The target was a bacterial 4Fe-4S ferredoxin-type domain-containing protein, with the sequence: MPQDLSEHKIPVVDMGDCTRCESCIEVCLSVFSLNPETGWVEVADMEAYPVSKVEEAMVLCPGKCISWEER

The starting design was a helical minibinder of 77 residues: SMSIVRKLRRMIDKPRPNMNHVYNASKNYLKKEGISKKDIKEIERSHVDAFDKAGKDKDKQRKELYKILKKFERIIN

This is the structural model for those sequences.
């Protein structure tokens, strides 16, 4: 499937449920990264997000901490 | 267009605010505006401390986020 981008929603991470497994970063490196100073997962500032890759990260997340929010 | 402060406040006022969403939006704005690294790190620390204090309690999260929003306003003005 070609890249399916969305401009109207943003992935967000609930750090309270994050297990720090980093699977979201491995699967969707363009979007997710780890801030070593805070220990928080950060979401890149993008005009459009790759829906399929973000949803793959959502499925793999052990804490189910990733969701969509309206932009 | 809506100001960043009003946009952040709307995010905080949602029934279930997401601290990570507010954090990312705040940080992205400060970076785009060329705000100093020192002030950006202060905002980062404030969000981490707020989460440590509030945990998963959405009402406490909102209360802490309002405090950060006032600090954010001072930094950008």
């Amino acid at each position: 499937m070609p890249q399916d981008l969305s401009e109207h929603k943003i992935p967000v991470v609930d750090m309270g449920d994050c297990t720090r497994c980093e699977s979201c970063i491995e699967v969707c490196l363009s979007v997710f990264s780890l801030n070593p100073e805070t220990g928080w997962v950060e979401v890149a500032d993008m005009e459009a997000y790759p829906v399929s890759k973000v949803e793959e990260a959502m499925v793999l997340c052990p804490g189910k901490c990733i969701s969509w929010e309206e932009r | 267009s809506m100001s960043i402060v009003r946009k952040l406040r709307r995010m905080i006022d949602k029934p279930r605010p997401n601290m990570n969403h507010v954090y990312n939006a705040s940080k992205n704005y400060l970076k785009k505006e060329g705000i100093s690294k020192k002030d950006i790190k202060e905002i980062e620390r404030s969000h981490v401390d707020a989460f440590d204090k509030a945990g998963k309690d959405k009402d406490k999260q909102r209360k802490e986020l309002y405090k950060i929003l006032k600090k954010f306003e001072r930094i950008i003005n």

The site comprised strands and loops in which the target's hydrophobic Val12, Val13, Met15 and Trp40 lay among acidic residues, including Asp14, Glu37, Glu42, Asp45 and Glu69. Each round modified the best binder so far, termed the reference. All structures and binding effects, however plausible, were computed rather than measured.

## Round 1: Lys41 and Val48

With p.Lys41Ala and p.Val48Ile, predicted binding came out weaker than for the starting design. In the binder's third helix, Lys41 had formed a salt bridge with target Glu37, and Val48 had rested against target Thr38 and Trp40. The variant could not be placed reliably, and the effects of lost charge and added bulk were inseparable.

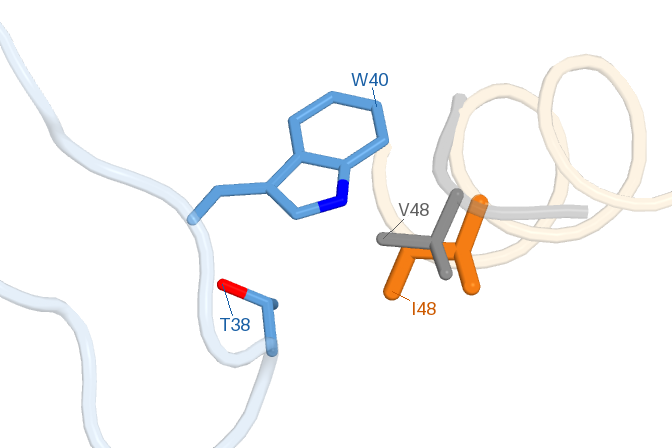
Substitution p.Val48Ile beside target Thr38 and Trp40, with the old side chain gray, the new one orange and target residues blue. Each close-up shows one of several predicted models, with close polar atoms joined by dashes; the description keeps to bonds found in a majority of the models.

## Round 2: Asn20

Substitution p.Asn20Gly improved predicted binding and was carried forward. Asparagine, in the second helix, had hydrogen-bonded to the backbone of target Val13 and Val41, whereas glycine only grazed target Val13 and Trp40. Binder Asn18 gained contact with target Asp14, but binder Lys56 lost its salt bridge to target Asp17. These contacts did not readily explain the gain.

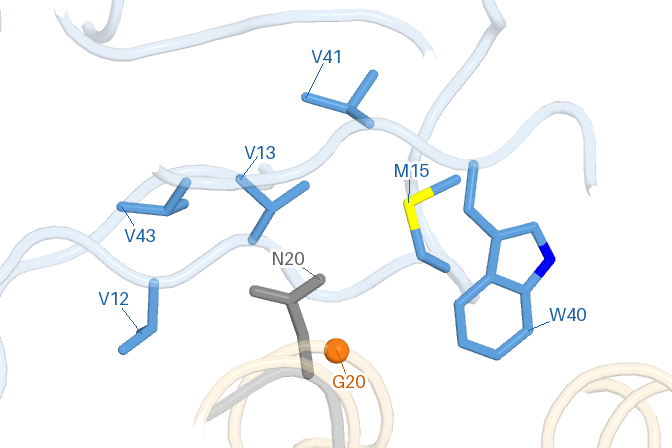
Substitution p.Asn20Gly amid target Val13, Met15, Trp40 and Val41.

## Round 3: Asn18 and Phe51

After p.Asn18Thr and p.Phe51His, the binder showed a loss in computed affinity relative to the reference. Loop residue 18 kept contact with target Asp14 but not Val12, and residue 51 with target Gly16 and Trp40 but not Met15. Reduced hydrophobic packing at either position may have contributed.

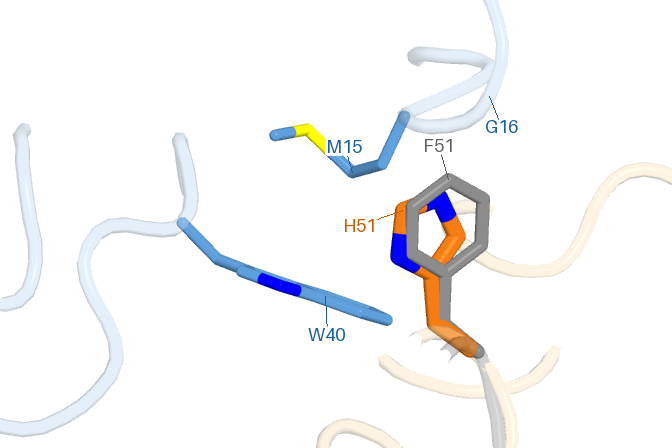
Substitution p.Phe51His beside target Met15, Gly16 and Trp40.

## Round 4: Asn18

With p.Asn18Thr alone, modelled binding was weaker than for the reference. Threonine lay against target Val12 and Asp14 as asparagine had, and binder Lys56 regained its bridge to target Asp17, leaving the decline unexplained.

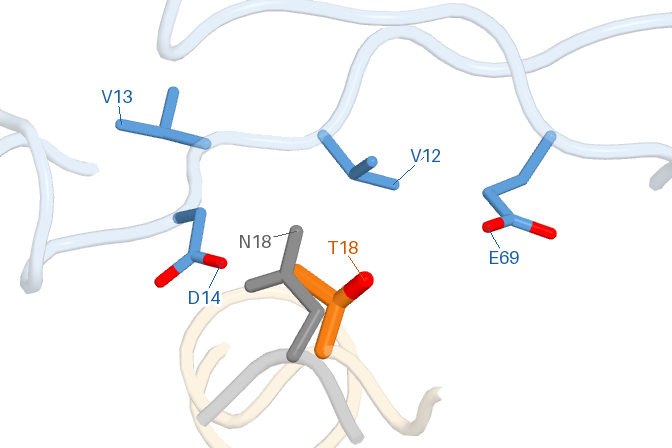
Substitution p.Asn18Thr near target Val12, Val13, Asp14 and Glu69.

## Round 5: Asp13

Substitution p.Asp13Asn had no appreciable effect on predicted binding and was not retained. Neither side chain at this first-helix position engaged the target consistently, which probably made its charge unimportant.

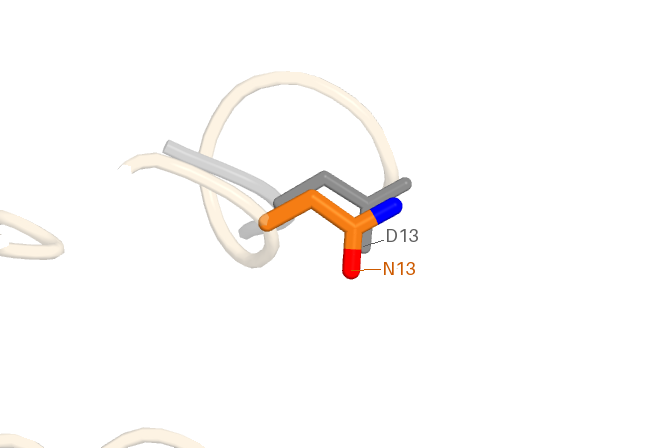
Substitution p.Asp13Asn, with no target residue near enough to be drawn.

## Round 6: Tyr23 and Lys41

After p.Tyr23Arg and p.Lys41Ile, computed affinity fell far below that of the reference, and no dependable binding arrangement emerged. Binder Tyr23 had packed against target Trp40 and Glu42 while hydrogen-bonding to target Asn35 and Glu42. Its aromatic ring was removed together with the charge that paired with target Glu37, so neither loss could be blamed alone.

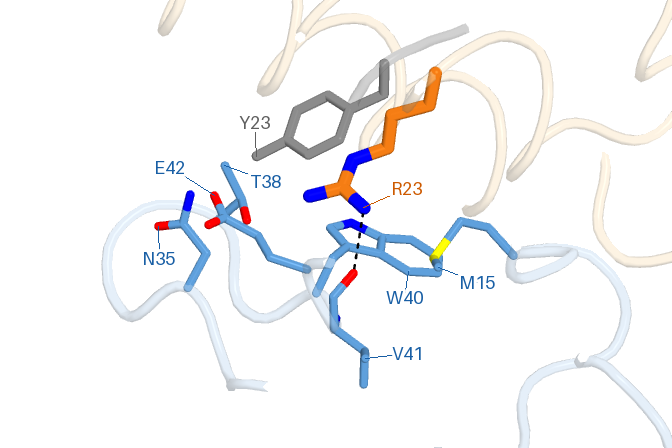
Substitution p.Tyr23Arg among target Asn35, Thr38, Trp40 and Glu42.

## Round 7: Asn28

With p.Asn28Ala, predicted binding came out weaker than for the reference. Both side chains touched target Asp45. Elsewhere, binder Tyr23 lost its hydrogen bond to target Asn35, and binder Glu44 its contact with target Thr38, suggesting an indirect effect.

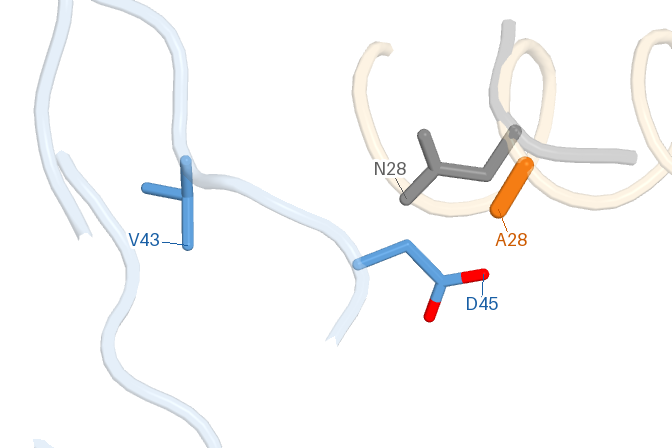
Substitution p.Asn28Ala beside target Val43 and Asp45.

## Round 8: Tyr23 and Lys58

Together, p.Tyr23Phe and p.Lys58Ala weakened modelled binding. Phenylalanine preserved the packing against target Trp40 and Glu42 but lacked the hydroxyl that had bonded to target Asn35 and Glu42. Alanine gave up a salt bridge to target Asp14. Either loss could have mattered, despite a restored bridge between binder Lys56 and target Asp17.

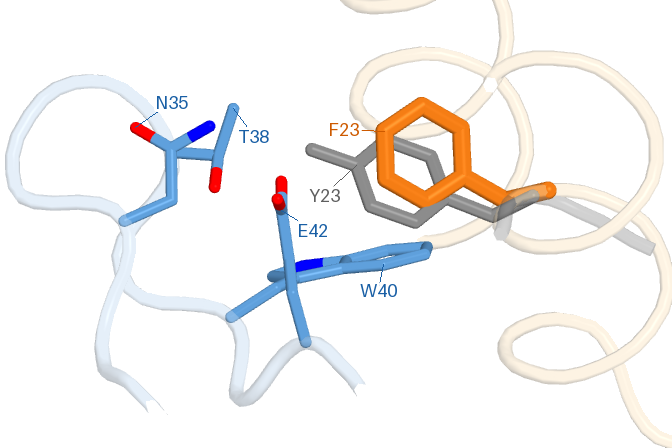
Substitution p.Tyr23Phe among target Asn35, Thr38, Trp40 and Glu42.

## Round 9: His21, Glu44 and Phe51

After p.His21Arg, p.Glu44Met and p.Phe51His, the binder showed a gain in predicted affinity and became the reference. Binder His21 had rested on target Ile10, Val12 and Glu69. The longer, positively charged arginine lost the first of these contacts but added a salt bridge to target Glu69 and a hydrogen bond to the backbone of target Glu70.

Binder Met44 scarcely reached target Thr38 and forfeited a hydrogen bond to target Asn35, yet it removed a negative charge close to target Glu37 and Glu42. Binder His51 stayed against target Trp40, exchanging contact with target Met15 for a backbone hydrogen bond to target Gly16. Better charge complementarity plausibly helped, although this round isolated no single substitution.

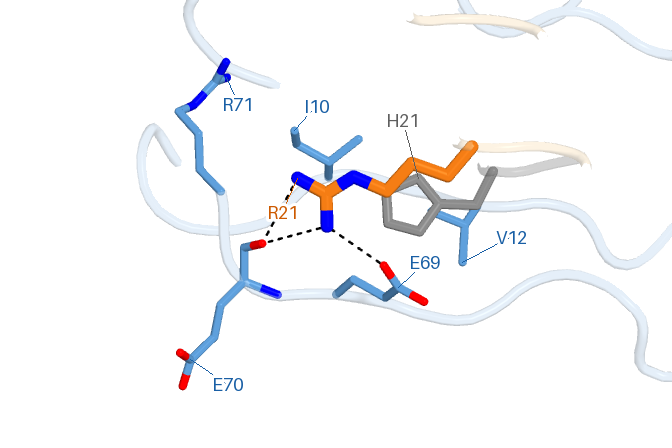
Substitution p.His21Arg near target Ile10, Val12, Glu69 and Glu70.

## Round 10: Gly20 and Lys31

With p.Gly20Asn and p.Lys31Glu, computed binding came out stronger than for the reference, and both were kept. Where glycine had made little contact, the restored asparagine nestled against target Val13, Met15 and Trp40 and bonded to the backbone of target Val41. Binder Asn18, His47 and His51 also gained contacts, while residue 31 had no persistent partner before or after. Given round 2, either the preference at position 20 depended on its surroundings or p.Lys31Glu contributed indirectly.

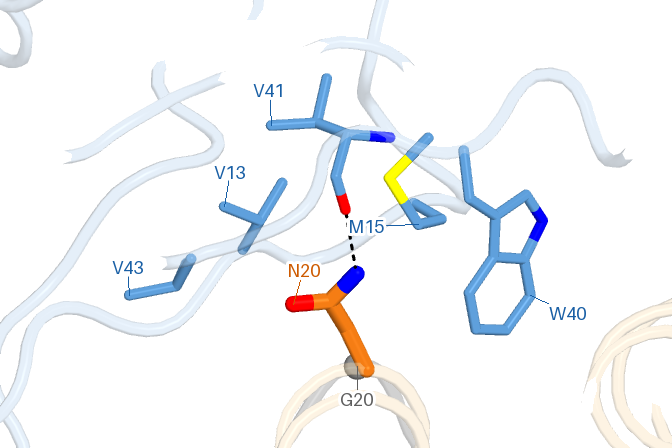
Substitution p.Gly20Asn amid target Val13, Met15, Trp40 and Val41.

## Round 11: Asn18, Asn28 and Arg45

Combining p.Asn18Thr, p.Asn28Ala and p.Arg45Ile left predicted binding essentially unchanged, and the reference stood. Residue 18 traded a hydrogen bond to the backbone of target Val13 for one to target Glu69, while residue 28 remained against target Asp45. Isoleucine could not reproduce arginine's bond to the backbone of target Glu37. Opposing effects may have cancelled.

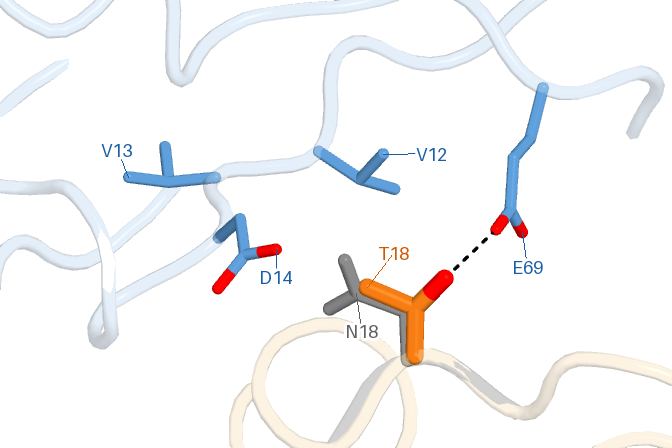
Substitution p.Asn18Thr beside target Val12, Val13, Asp14 and Glu69.

## Round 12: Asn28

After p.Asn28Ala alone, modelled affinity rose above that of the reference, and the substitution was adopted. Contact with target Asp45 persisted, while binder Lys32 lost its salt bridge to that residue, so the contacts offered no clear explanation. The contrast with round 7 indicated a dependence on the surrounding sequence, and the accompanying substitutions in round 11 had apparently offset the benefit.

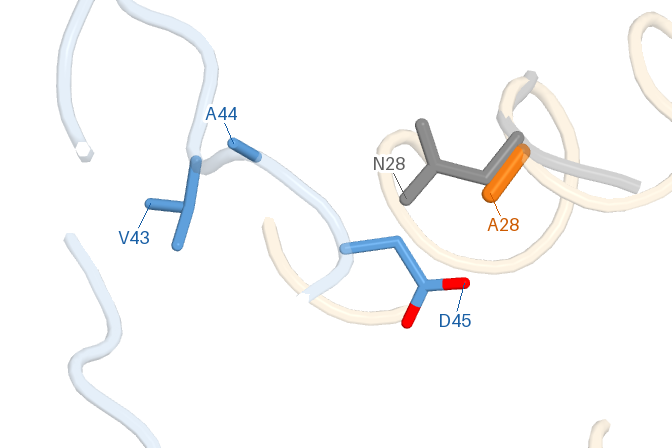
Substitution p.Asn28Ala beside target Val43, Ala44 and Asp45.

## Round 13: Arg21

With p.Arg21His, predicted binding came out far weaker than for the reference. Histidine still touched target Val12 and hydrogen-bonded to target Glu69, but the salt bridge and the bond to the backbone of target Glu70 disappeared. This isolated reversal suggested that arginine's charge and reach mattered greatly.

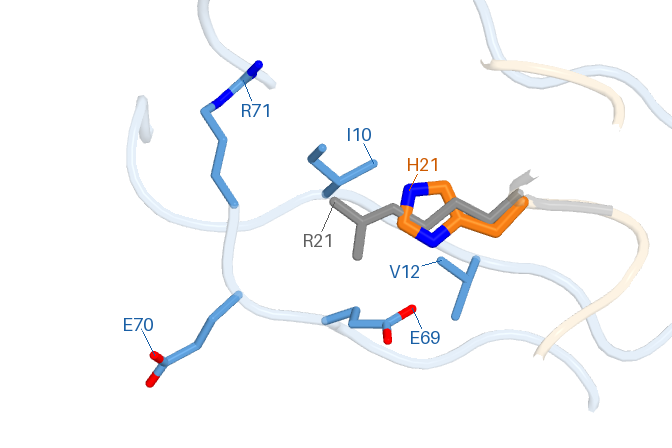
Substitution p.Arg21His near target Val12, Glu69 and Glu70.

## Round 14: Asn24, Ala28 and Met44

Substitutions p.Asn24Glu, p.Ala28Leu and p.Met44Leu greatly weakened computed binding and left the binder's placement uncertain. Binder Asn24 had packed against target Glu42 and Val43, bonding to the latter's backbone, so glutamate there may have been repelled. The leucines, replacing residues beside target Asp45 and Thr38, could also have fitted poorly.

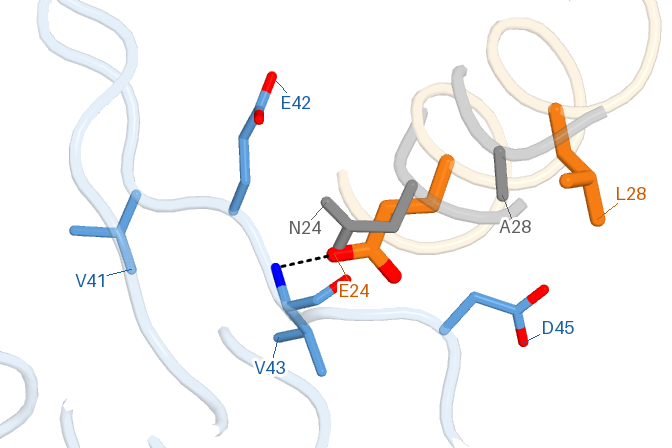
Substitutions p.Asn24Glu and p.Ala28Leu beside target Glu42, Val43 and Asp45.

## Round 15: Met19 and Arg21

After p.Met19Ala and p.Arg21Glu, the binder showed a loss in predicted affinity relative to the reference. Alanine settled against target Trp40, which methionine had only brushed. Glutamate retained contact with target Val12 but lost arginine's polar interactions and set a like charge beside target Glu69, a plausible though unisolated cause.

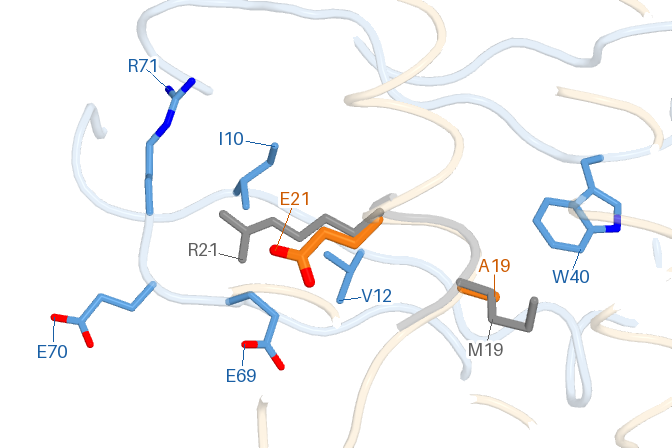
Substitutions p.Arg21Glu and p.Met19Ala with target Val12, Trp40, Glu69 and Glu70.

## Round 16: Tyr23

With p.Tyr23Arg alone, modelled binding was far weaker than for the reference, and the complex could not be predicted with confidence. Tyrosine had hydrogen-bonded to target Asn35, Thr38 and Glu42 while lying against target Trp40. Even beside an acidic residue, a flexible cation apparently could not replace the ring and its hydroxyl.

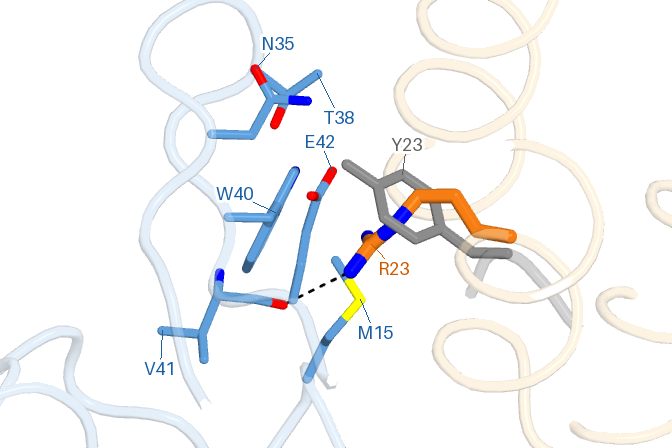
Substitution p.Tyr23Arg beside target Asn35, Thr38, Trp40 and Glu42.

## Round 17: Arg21 and Asn24

Together, p.Arg21His and p.Asn24Gly sharply weakened predicted binding, with no reliable placement of the binder. Removing the arginine that engaged target Glu69 and Glu70 had already been costly alone. Glycine additionally deleted the side chain contacting target Glu42 and Val43 and may have loosened the helix, but its share was unresolved.

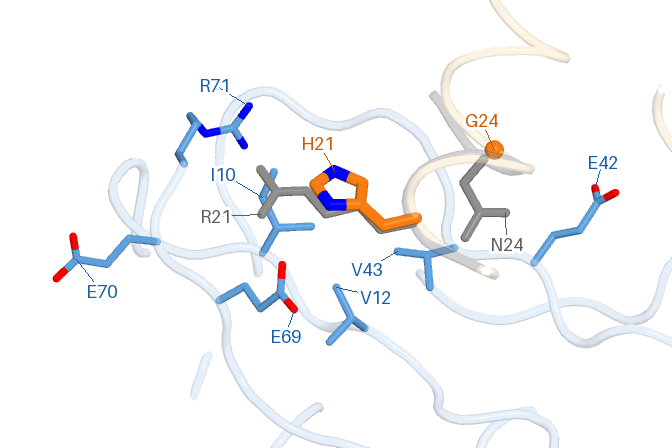
Substitutions p.Arg21His and p.Asn24Gly with target Glu42, Val43, Glu69 and Glu70.

## The final design and the target's preferences

The best design overall came from round 12: SMSIVRKLRRMIDKPRPNMNRVYNASKAYLEKEGISKKDIKEIMRSHVDAHDKAGKDKDKQRKELYKILKKFERIIN

It carried p.His21Arg, p.Asn28Ala, p.Lys31Glu, p.Glu44Met and p.Phe51His, and was predicted to bind far more strongly than the starting design, through a confidently modelled interface.

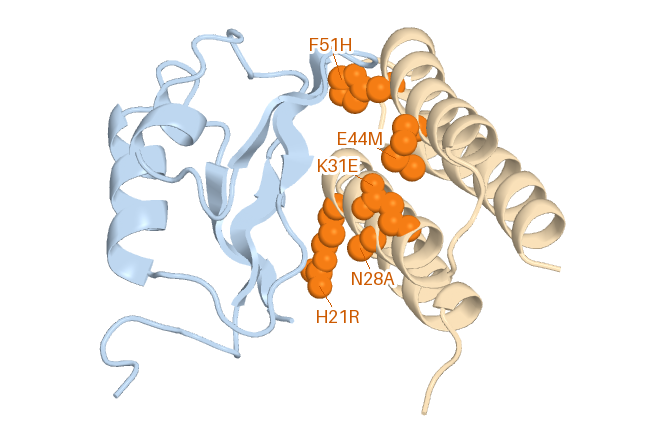
The final complex, with the target pale blue, the binder pale orange and side chains differing from the start as orange spheres.

The predictions favored an interface carried by the binder's second helix. The evidence was clearest for a long cation at position 21, reaching target Glu69 and Glu70, and for tyrosine at position 23, combining hydrogen bonds with packing against target Trp40. Binder asparagines 18, 20 and 24 supplied neutral amides that bonded to the target's backbone, although the preference at position 20, like that for alanine at 28, appeared to depend on context.

In the binder's third helix, His47, Val48 and His51 covered target Trp40, Lys41 paired with target Glu37, and position 44 was uncharged, though none of these choices was tested alone. The predictions argued against replacing binder Arg21 or Tyr23, against threonine at position 18 and, more tentatively, against acidic side chains at positions 21, 24 and 44, which faced the target's own carboxylates.